# Fitting a minibinder to the helical face of SARS-CoV-2 Nsp7

The surface this binder covers is a largely hydrophobic stretch of neighbouring helices, with charged residues at one end and a loop at the other. It belongs to Nsp7, the polymerase cofactor domain of SARS-CoV-2 replicase polyprotein 1ab.

Target sequence: SKMSDVKCTSVVLLSVLQQLRVESSSKLWAQCVQLHNDILLAKDTTEAFEKMVSLLSVLLSMQGAVDINKLCEEMLDNRATLQ

Starting binder, with 94 residues and three helices: PTAAEALDELADALLVFVGNVIDFVQALMTMPEEEKEKRKDEINALWDAMKAQVDAYLEAFKDGTLLEKYEELKEEEEKTIQKMKDFIEKYLAD

In silico complex, binder last:
């Protein structure tokens, strides 16, 4: 059941990352989706929790209240540059 | 406690931590930009505490020292969780 809780939490965490428009950055979004898939396929609780902490690390890289909206704008600008 | 019991308790604590971080971030997404700017030093200090906790977990996973650091990780996590809850209640409960 801890495994079920971790999987449910990872779904919510991915949803929050999407709400912050991380999906506008294909590289960052692919990392998030891969980490989420790794959680779903984890063989034991330790592996699942390590991946969940890594996914949370992506969220926290978006620094502070001032940077959350600005990070989304920078991702859109970077996408235009990477055309 | 046994190694299995310690890991089980740490897993519970980690799930609570992640849930509180999610709640905090979602609350910040609803906070007006002027209010976020006004509180930015406090928000950034909390953000740094959350990152420090995540880094401590990742280091313990990498080193294989999770059980060795079990009590320290849990204690610091509870302090950080309480700071997040206090912030939400103080500034975002309205």
């Amino acid at each position: 059941s801890k495994m079920s809780d971790v999987k449910c939490t990872s779904v919510v965490l991915l949803s929050v990352l999407q709400q912050l428009r991380v999906e506008s950055s294909s590289k960052l979004w692919a990392q998030c989706v891969q980490l989420h898939n790794d959680i779903l396929l984890a063989k034991d609780t330790t592996e699942a929790f390590e991946k969940m902490v890594s996914l949370l690390s992506v969220l926290l890289s978006m620094q502070g209240a001032v940077d959350i909206n600005k990070l989304c704008e920078e991702m859109l600008d970077n996408r235009a540059t990477l055309q | 406690p046994t190694a299995a019991e310690a890991l089980d308790e740490l897993a519970d604590a980690l799930l609570v931590f992640v849930g509180n971080v999610i709640d905090f971030v979602q609350a910040l997404m609803t906070m007006p930009e002027e209010e976020k700017e006004k509180r930015k030093d406090e928000i950034n200090a909390l953000w740094d505490a959350m990152k420090a906790q995540v880094d401590a977990y990742l280091e313990a996973f990498k080193d294989g020292t999770l059980l060795e650091k079990y009590e320290e990780l849990k204690e610091e996590e509870e302090k950080t969780i309480q700071k997040m809850k206090d912030f939400i209640e103080k500034y975002l409960a309205d």

All structures and changes in binding here come from prediction, not measurement. Each mutant is built on the baseline, the best design so far, and compared with it. Mutations are always in the binder, and carry forward only when a mutant becomes the baseline.

## The edges of the interface

What happens with D8Q and I43N, when Asp8 forms a salt bridge with target Lys2 and Ile43 rests on target Ala65? Predicted binding stays about the same. Gln8 only grazes that lysine, while Asn43 hydrogen-bonds to target Asp67, so a gain may offset a loss.

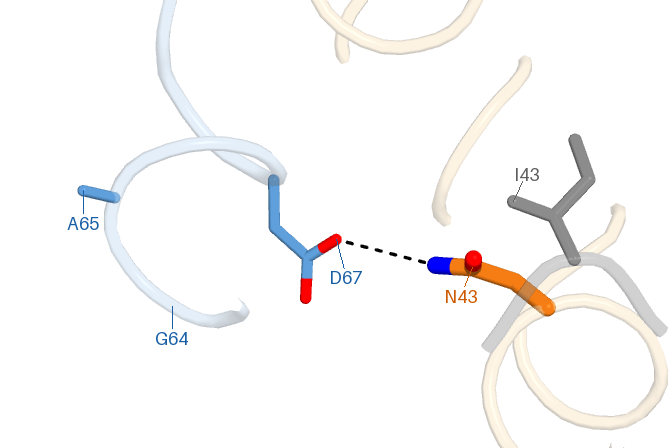
I43N near target Gly64, Ala65 and Asp67, with the old side chain gray, the new one orange and target residues blue. The close-ups each come from a single predicted structure, whose polar contacts are dashed; some don't hold up in repeat predictions, and the text doesn't count them.

How do A4E, A11Q, L14I and K40R fare together? Ala11 touches target Lys2 and Phe49, Leu14 meets target Phe49, Met52 and Val53, Lys40 brushes target Val66, and Ala4 has no lasting contact. The set is expected to hurt binding badly, and the binder cannot be placed reliably. Disturbed packing around target Phe49 is plausible, but no single mutation can be blamed.

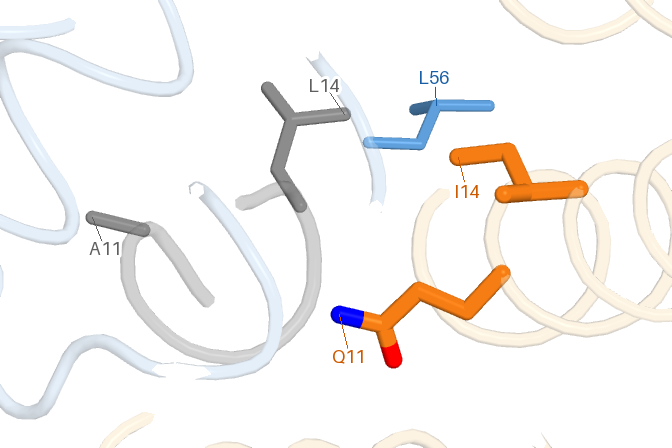
L14I and A11Q with target Leu56, the old binder overlaid on the new pose.

What does M29S do, given that Met29 lies against target Gln19 and Leu20? It is predicted to leave binding much as it was. Ser29 makes no stable contact, which suggests that the methionine's packing is dispensable.

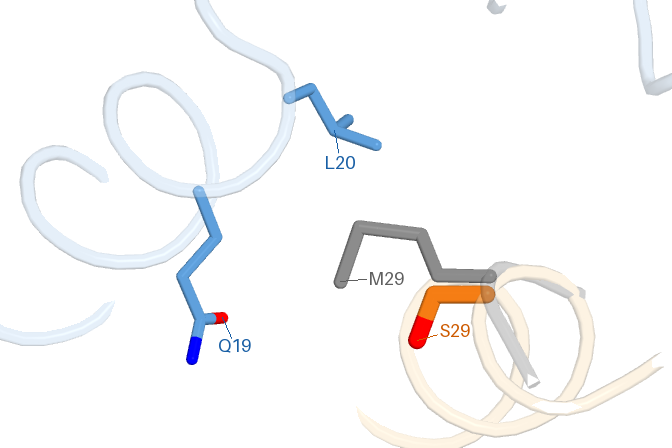
M29S beside target Gln19 and Leu20.

And K36T, which replaces a lysine resting on target Ala65? No real change in binding is expected. Thr36 touches target Asn69 instead, apparently an even trade.

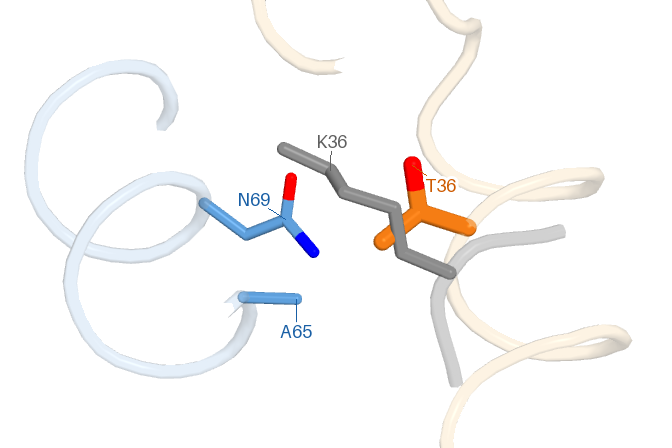
K36T with target Ala65 and Asn69.

## The hydrophobic centre

What follows from L14F, where Leu14 sits against target Phe49, Met52 and Val53? It is predicted to improve binding, and this mutant becomes the baseline. Phe14 keeps those partners and also reaches target Leu56. The larger, nonpolar ring probably fills this hydrophobic patch more completely.

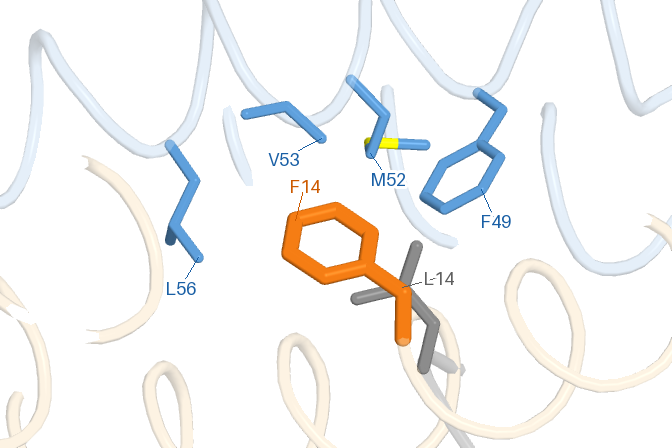
L14F among target Phe49, Met52, Val53 and Leu56.

How does K51F fare on the second helix, where Lys51 leans on target Leu60? It is predicted to impair binding. Phe51 retains that contact and adds target Ser61, while binder Gln26 loses target Val16. The local contacts do not explain the decline.

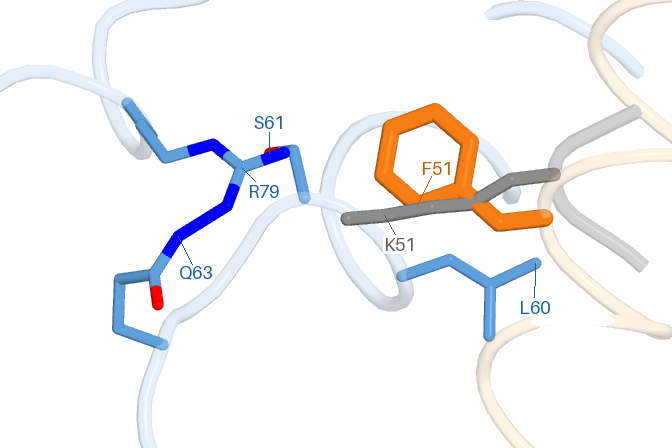
K51F with target Leu60, Ser61, Gln63 and Arg79.

What about M50V next door, where Met50 also touches target Leu60? This is expected to hurt binding. Val50 still meets the leucine, but binder Trp47 loses its hydrogen bond to that residue's backbone, and Gln26 leaves target Val16. A short, branched side chain may seat the helix less well.

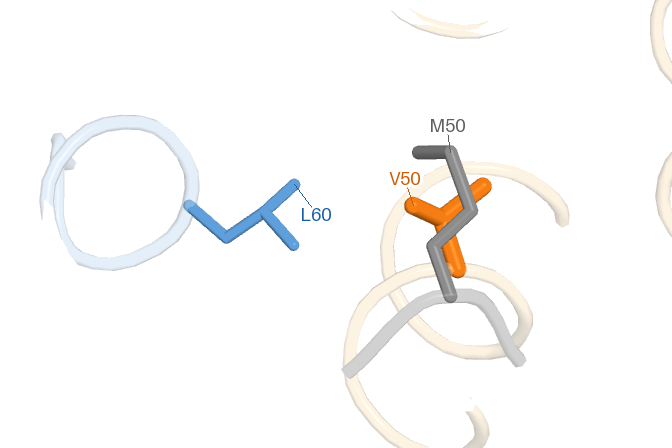
M50V against target Leu60.

What comes of combining F14V, V25F, M29K and N44Y? Phe14 fills the central patch and Met29 meets target Gln19 and Leu20, while Val25 skims target Val16, Leu20 and Leu59, and Asn44 skims target Gln63. The combination is predicted to impair binding severely. The binder shifts, and Val14 keeps only target Phe49. Phe25 meets target Leu59 and Leu60, and Lys29 and Tyr44 gain hydrogen bonds. Lost central packing may outweigh these gains, though the mutations are not tested separately.

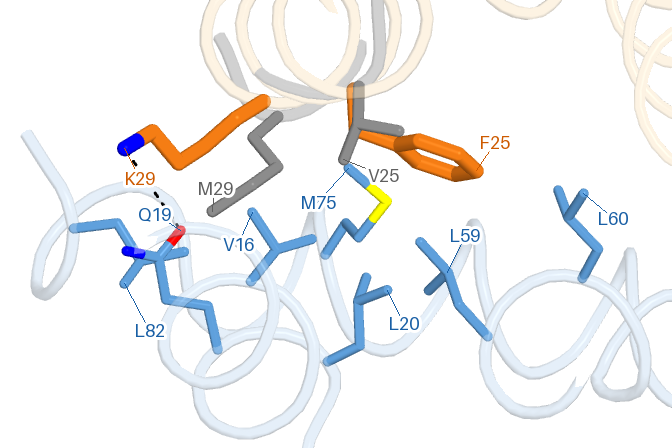
M29K and V25F near target Gln19, Leu20, Leu59 and Leu60, the old binder overlaid on the new pose.

## Along the first helix and its neighbour

Do A11V, V21T, A27L and E33D change anything? Ala11 touches target Phe49, Val21 touches target Leu56, Ala27 has no stable partner, and Glu33 meets target Asn69 near the like-charged target Glu73. They are expected to help binding slightly, and all four enter the baseline. Val11 adds target Lys2 and Thr45, Thr21 keeps its partner, and Leu27 stays free. Asp33 touches target Ile68 and Asn69. Fuller packing or reduced repulsion could account for the gain.

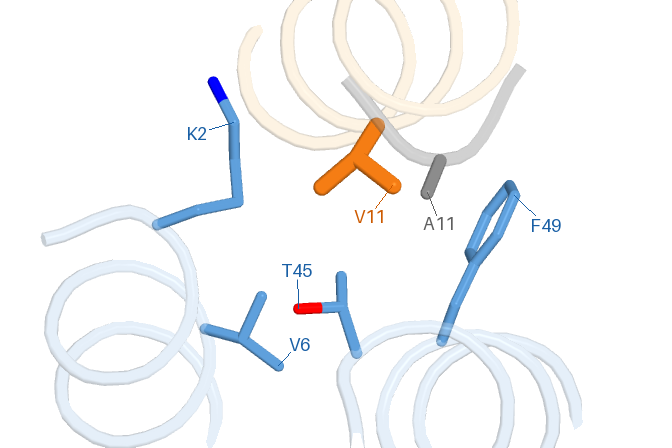
A11V with target Lys2, Val6, Thr45 and Phe49.

What if V11I and T21V follow, with Val11 on target Lys2, Thr45 and Phe49 and Thr21 on target Leu56? Predicted binding holds level. Both replacements keep the same partners, suggesting some latitude at these positions.

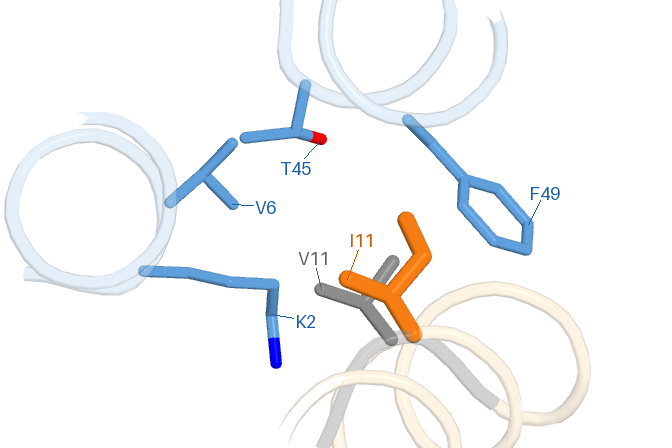
V11I with target Lys2, Val6, Thr45 and Phe49.

Where do L7F, D12W, V25F and W47T lead? Leu7 touches target Phe49, Asp12 pairs with target Lys2, and Val25 meets target Leu59. Trp47 covers target Leu60, Gln63 and Val66 and hydrogen-bonds to the leucine's backbone. The set is expected to hurt binding. The new aromatic rings broaden their contacts, but the salt bridge disappears and Thr47 merely brushes target Ala65. Those losses may outweigh the added packing.

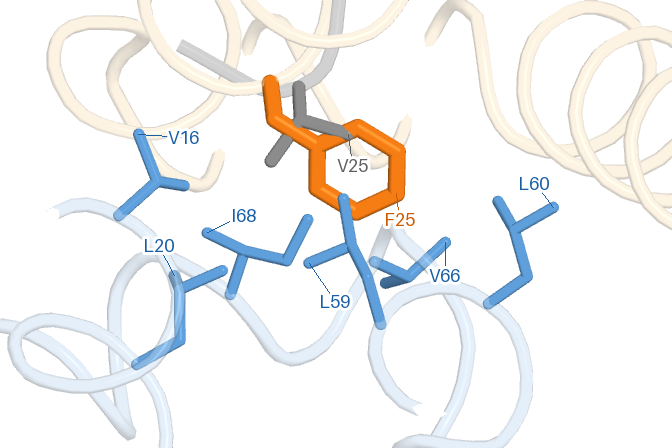
V25F near target Leu59, Leu60, Val66 and Ile68.

Does I22V matter, given that Ile22 lies on target Val12 and Leu13? It is predicted to be roughly neutral for binding. Val22 touches target Val12 and Val16, and binder Val18 picks up target Leu13, perhaps compensating.

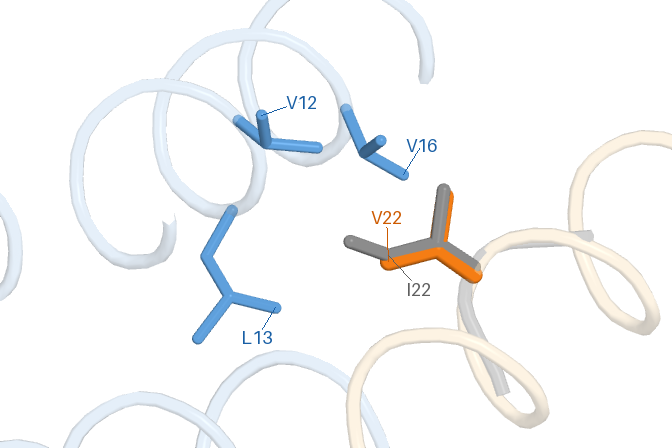
I22V with target Val12, Leu13 and Val16.

What is the effect of F14Y, K40W, N44T and M50N? Phe14 occupies the central patch, Lys40 has no regular partner, Asn44 hydrogen-bonds to target Gln63, and Met50 touches target Leu60. They are predicted to impair binding greatly, and no dependable bound arrangement emerges. Burying polar groups at binder positions 14 and 50 could be costly, but the cause is not isolated.

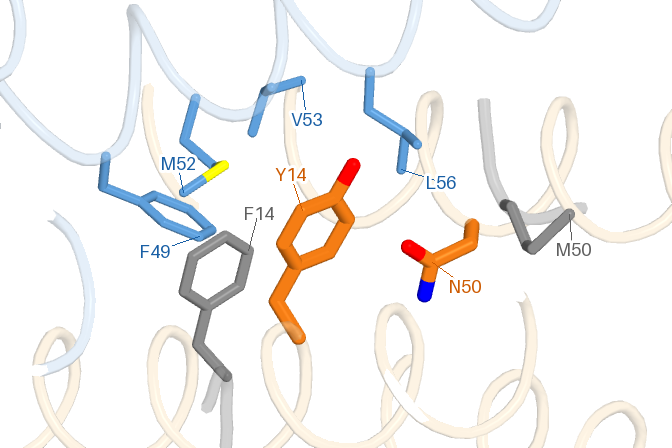
F14Y and M50N with target Phe49, Met52, Val53 and Leu56, the old binder overlaid on the new pose.

How about F17L, where Phe17 rests on target Leu56? Binding is expected to stay similar. Leu17 has no persistent contact, but other binder residues also cover that target leucine, which may make the ring redundant.

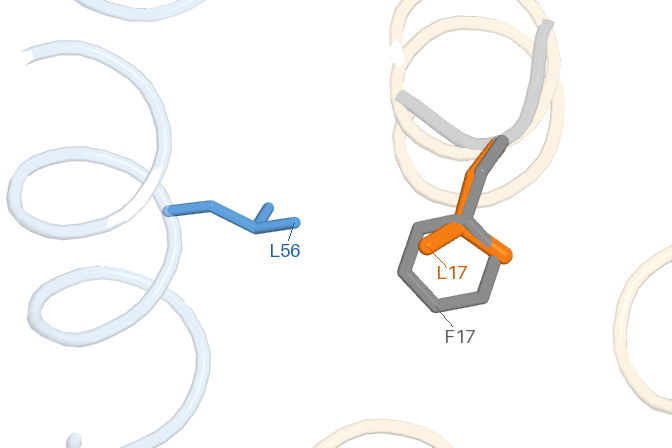
F17L beside target Leu56.

## The two ends and the target's loop

What do L10F, D33S, K36Y and F61N bring? Leu10 touches target Phe49, and Phe61 covers target Phe49 and Glu50. Asp33 meets target Ile68 and Asn69, and Lys36 hydrogen-bonds to the backbone of target Val66. Together they are expected to hurt binding. Phe10 keeps its partner and Ser33 bonds to target Glu73, but Tyr36 trades its hydrogen bond for packing and Asn61 loses target Phe49. Either loss could contribute.

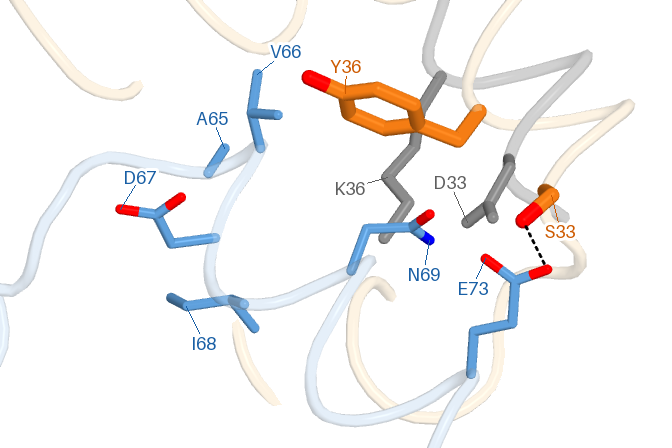
K36Y and D33S near target Val66, Ile68, Asn69 and Glu73.

What of K62R and Y70A, when neither Lys62 nor Tyr70 consistently touches the target? They are predicted to improve binding slightly, and both join the baseline. Neither new residue makes a lasting contact either, so the contacts leave this gain unexplained.

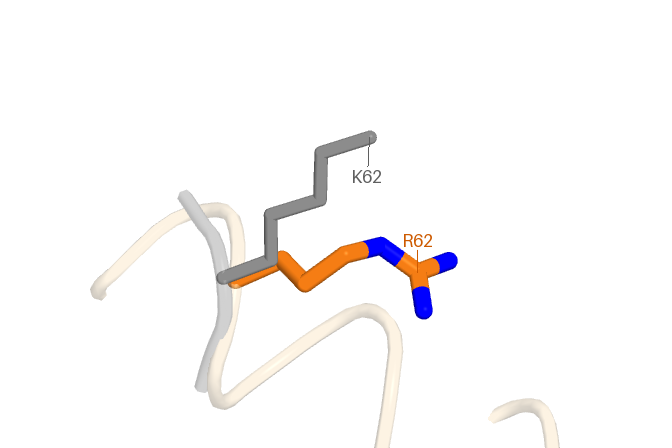
K62R, with no target residue close enough to draw.

Does D33E make a difference, now that Asp33 only grazes target Leu71? Predicted binding is essentially unchanged. Glu33 hydrogen-bonds to the backbone of target Asn69, and binder Lys36 gains bonds to the same loop. Such bonds may earn little because water competes for them.

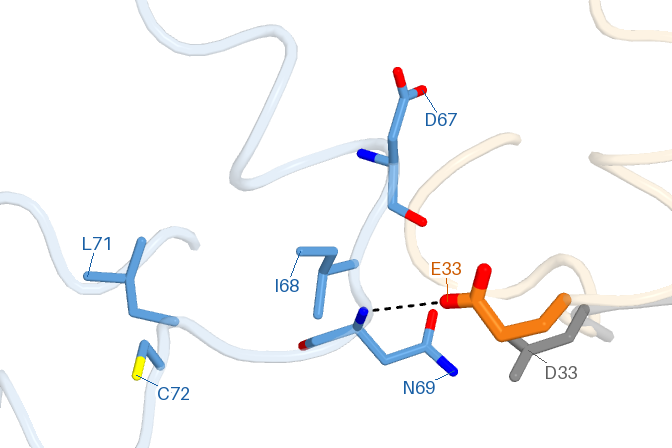
D33E near target Asp67, Asn69 and Leu71.

And if D33E comes with A6I, Q26F and A93S? Asp33 brushes target Leu71, Gln26 rests on target Val16, and both alanines lack regular partners. Little change in binding is expected. Phe26 keeps the same contact, and Ile6 and Ser93 stay free. Glu33 nears the like-charged target Asp67 while binder Lys36 forms a salt bridge with it, effects that may cancel.

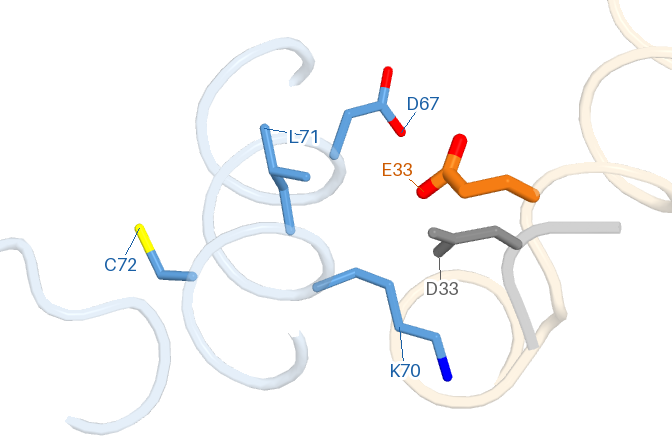
D33E with target Asp67, Lys70, Leu71 and Cys72.

## The whole interface

The best design carries A11V, L14F, V21T, A27L, E33D, K62R and Y70A. It is predicted to bind far better than the starting binder, with a confidently modelled interface.

Its sequence: PTAAEALDELVDAFLVFVGNTIDFVQLLMTMPDEEKEKRKDEINALWDAMKAQVDAYLEAFRDGTLLEKAEELKEEEEKTIQKMKDFIEKYLAD

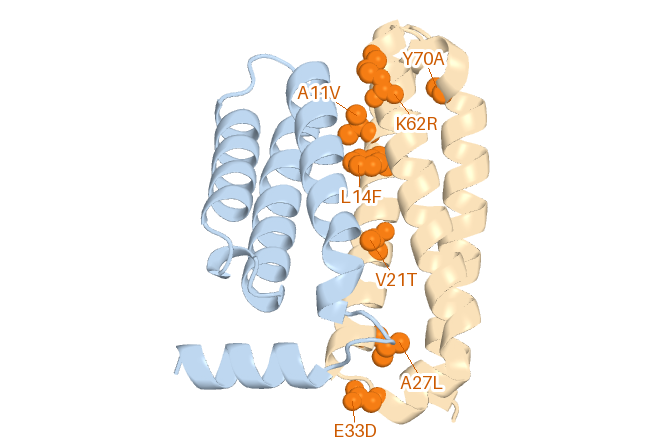
The final complex, with the target pale blue, the binder pale orange and side chains that differ from the start as orange spheres.

The predictions favor a binder that covers the target's hydrophobic centre closely. The clearest preference is phenylalanine at binder position 14, spanning target Phe49, Met52, Val53 and Leu56. Valine or isoleucine serves at binder position 11, with Phe61 helping to surround target Phe49. Around target Leu60, the predictions favor binder Met50 over valine and Lys51 over phenylalanine. Binder Trp47, Phe61 and the Asp12 salt bridge look worth keeping, although each is replaced only alongside other mutations.

Binder positions 17, 22, 29, 33 and 36 tolerate the single substitutions tried, and extra hydrogen bonds to the target's loop bring no clear predicted benefit. The predictions disfavor combinations that shrink the central side chains or make them more polar, even when aromatic rings are added elsewhere.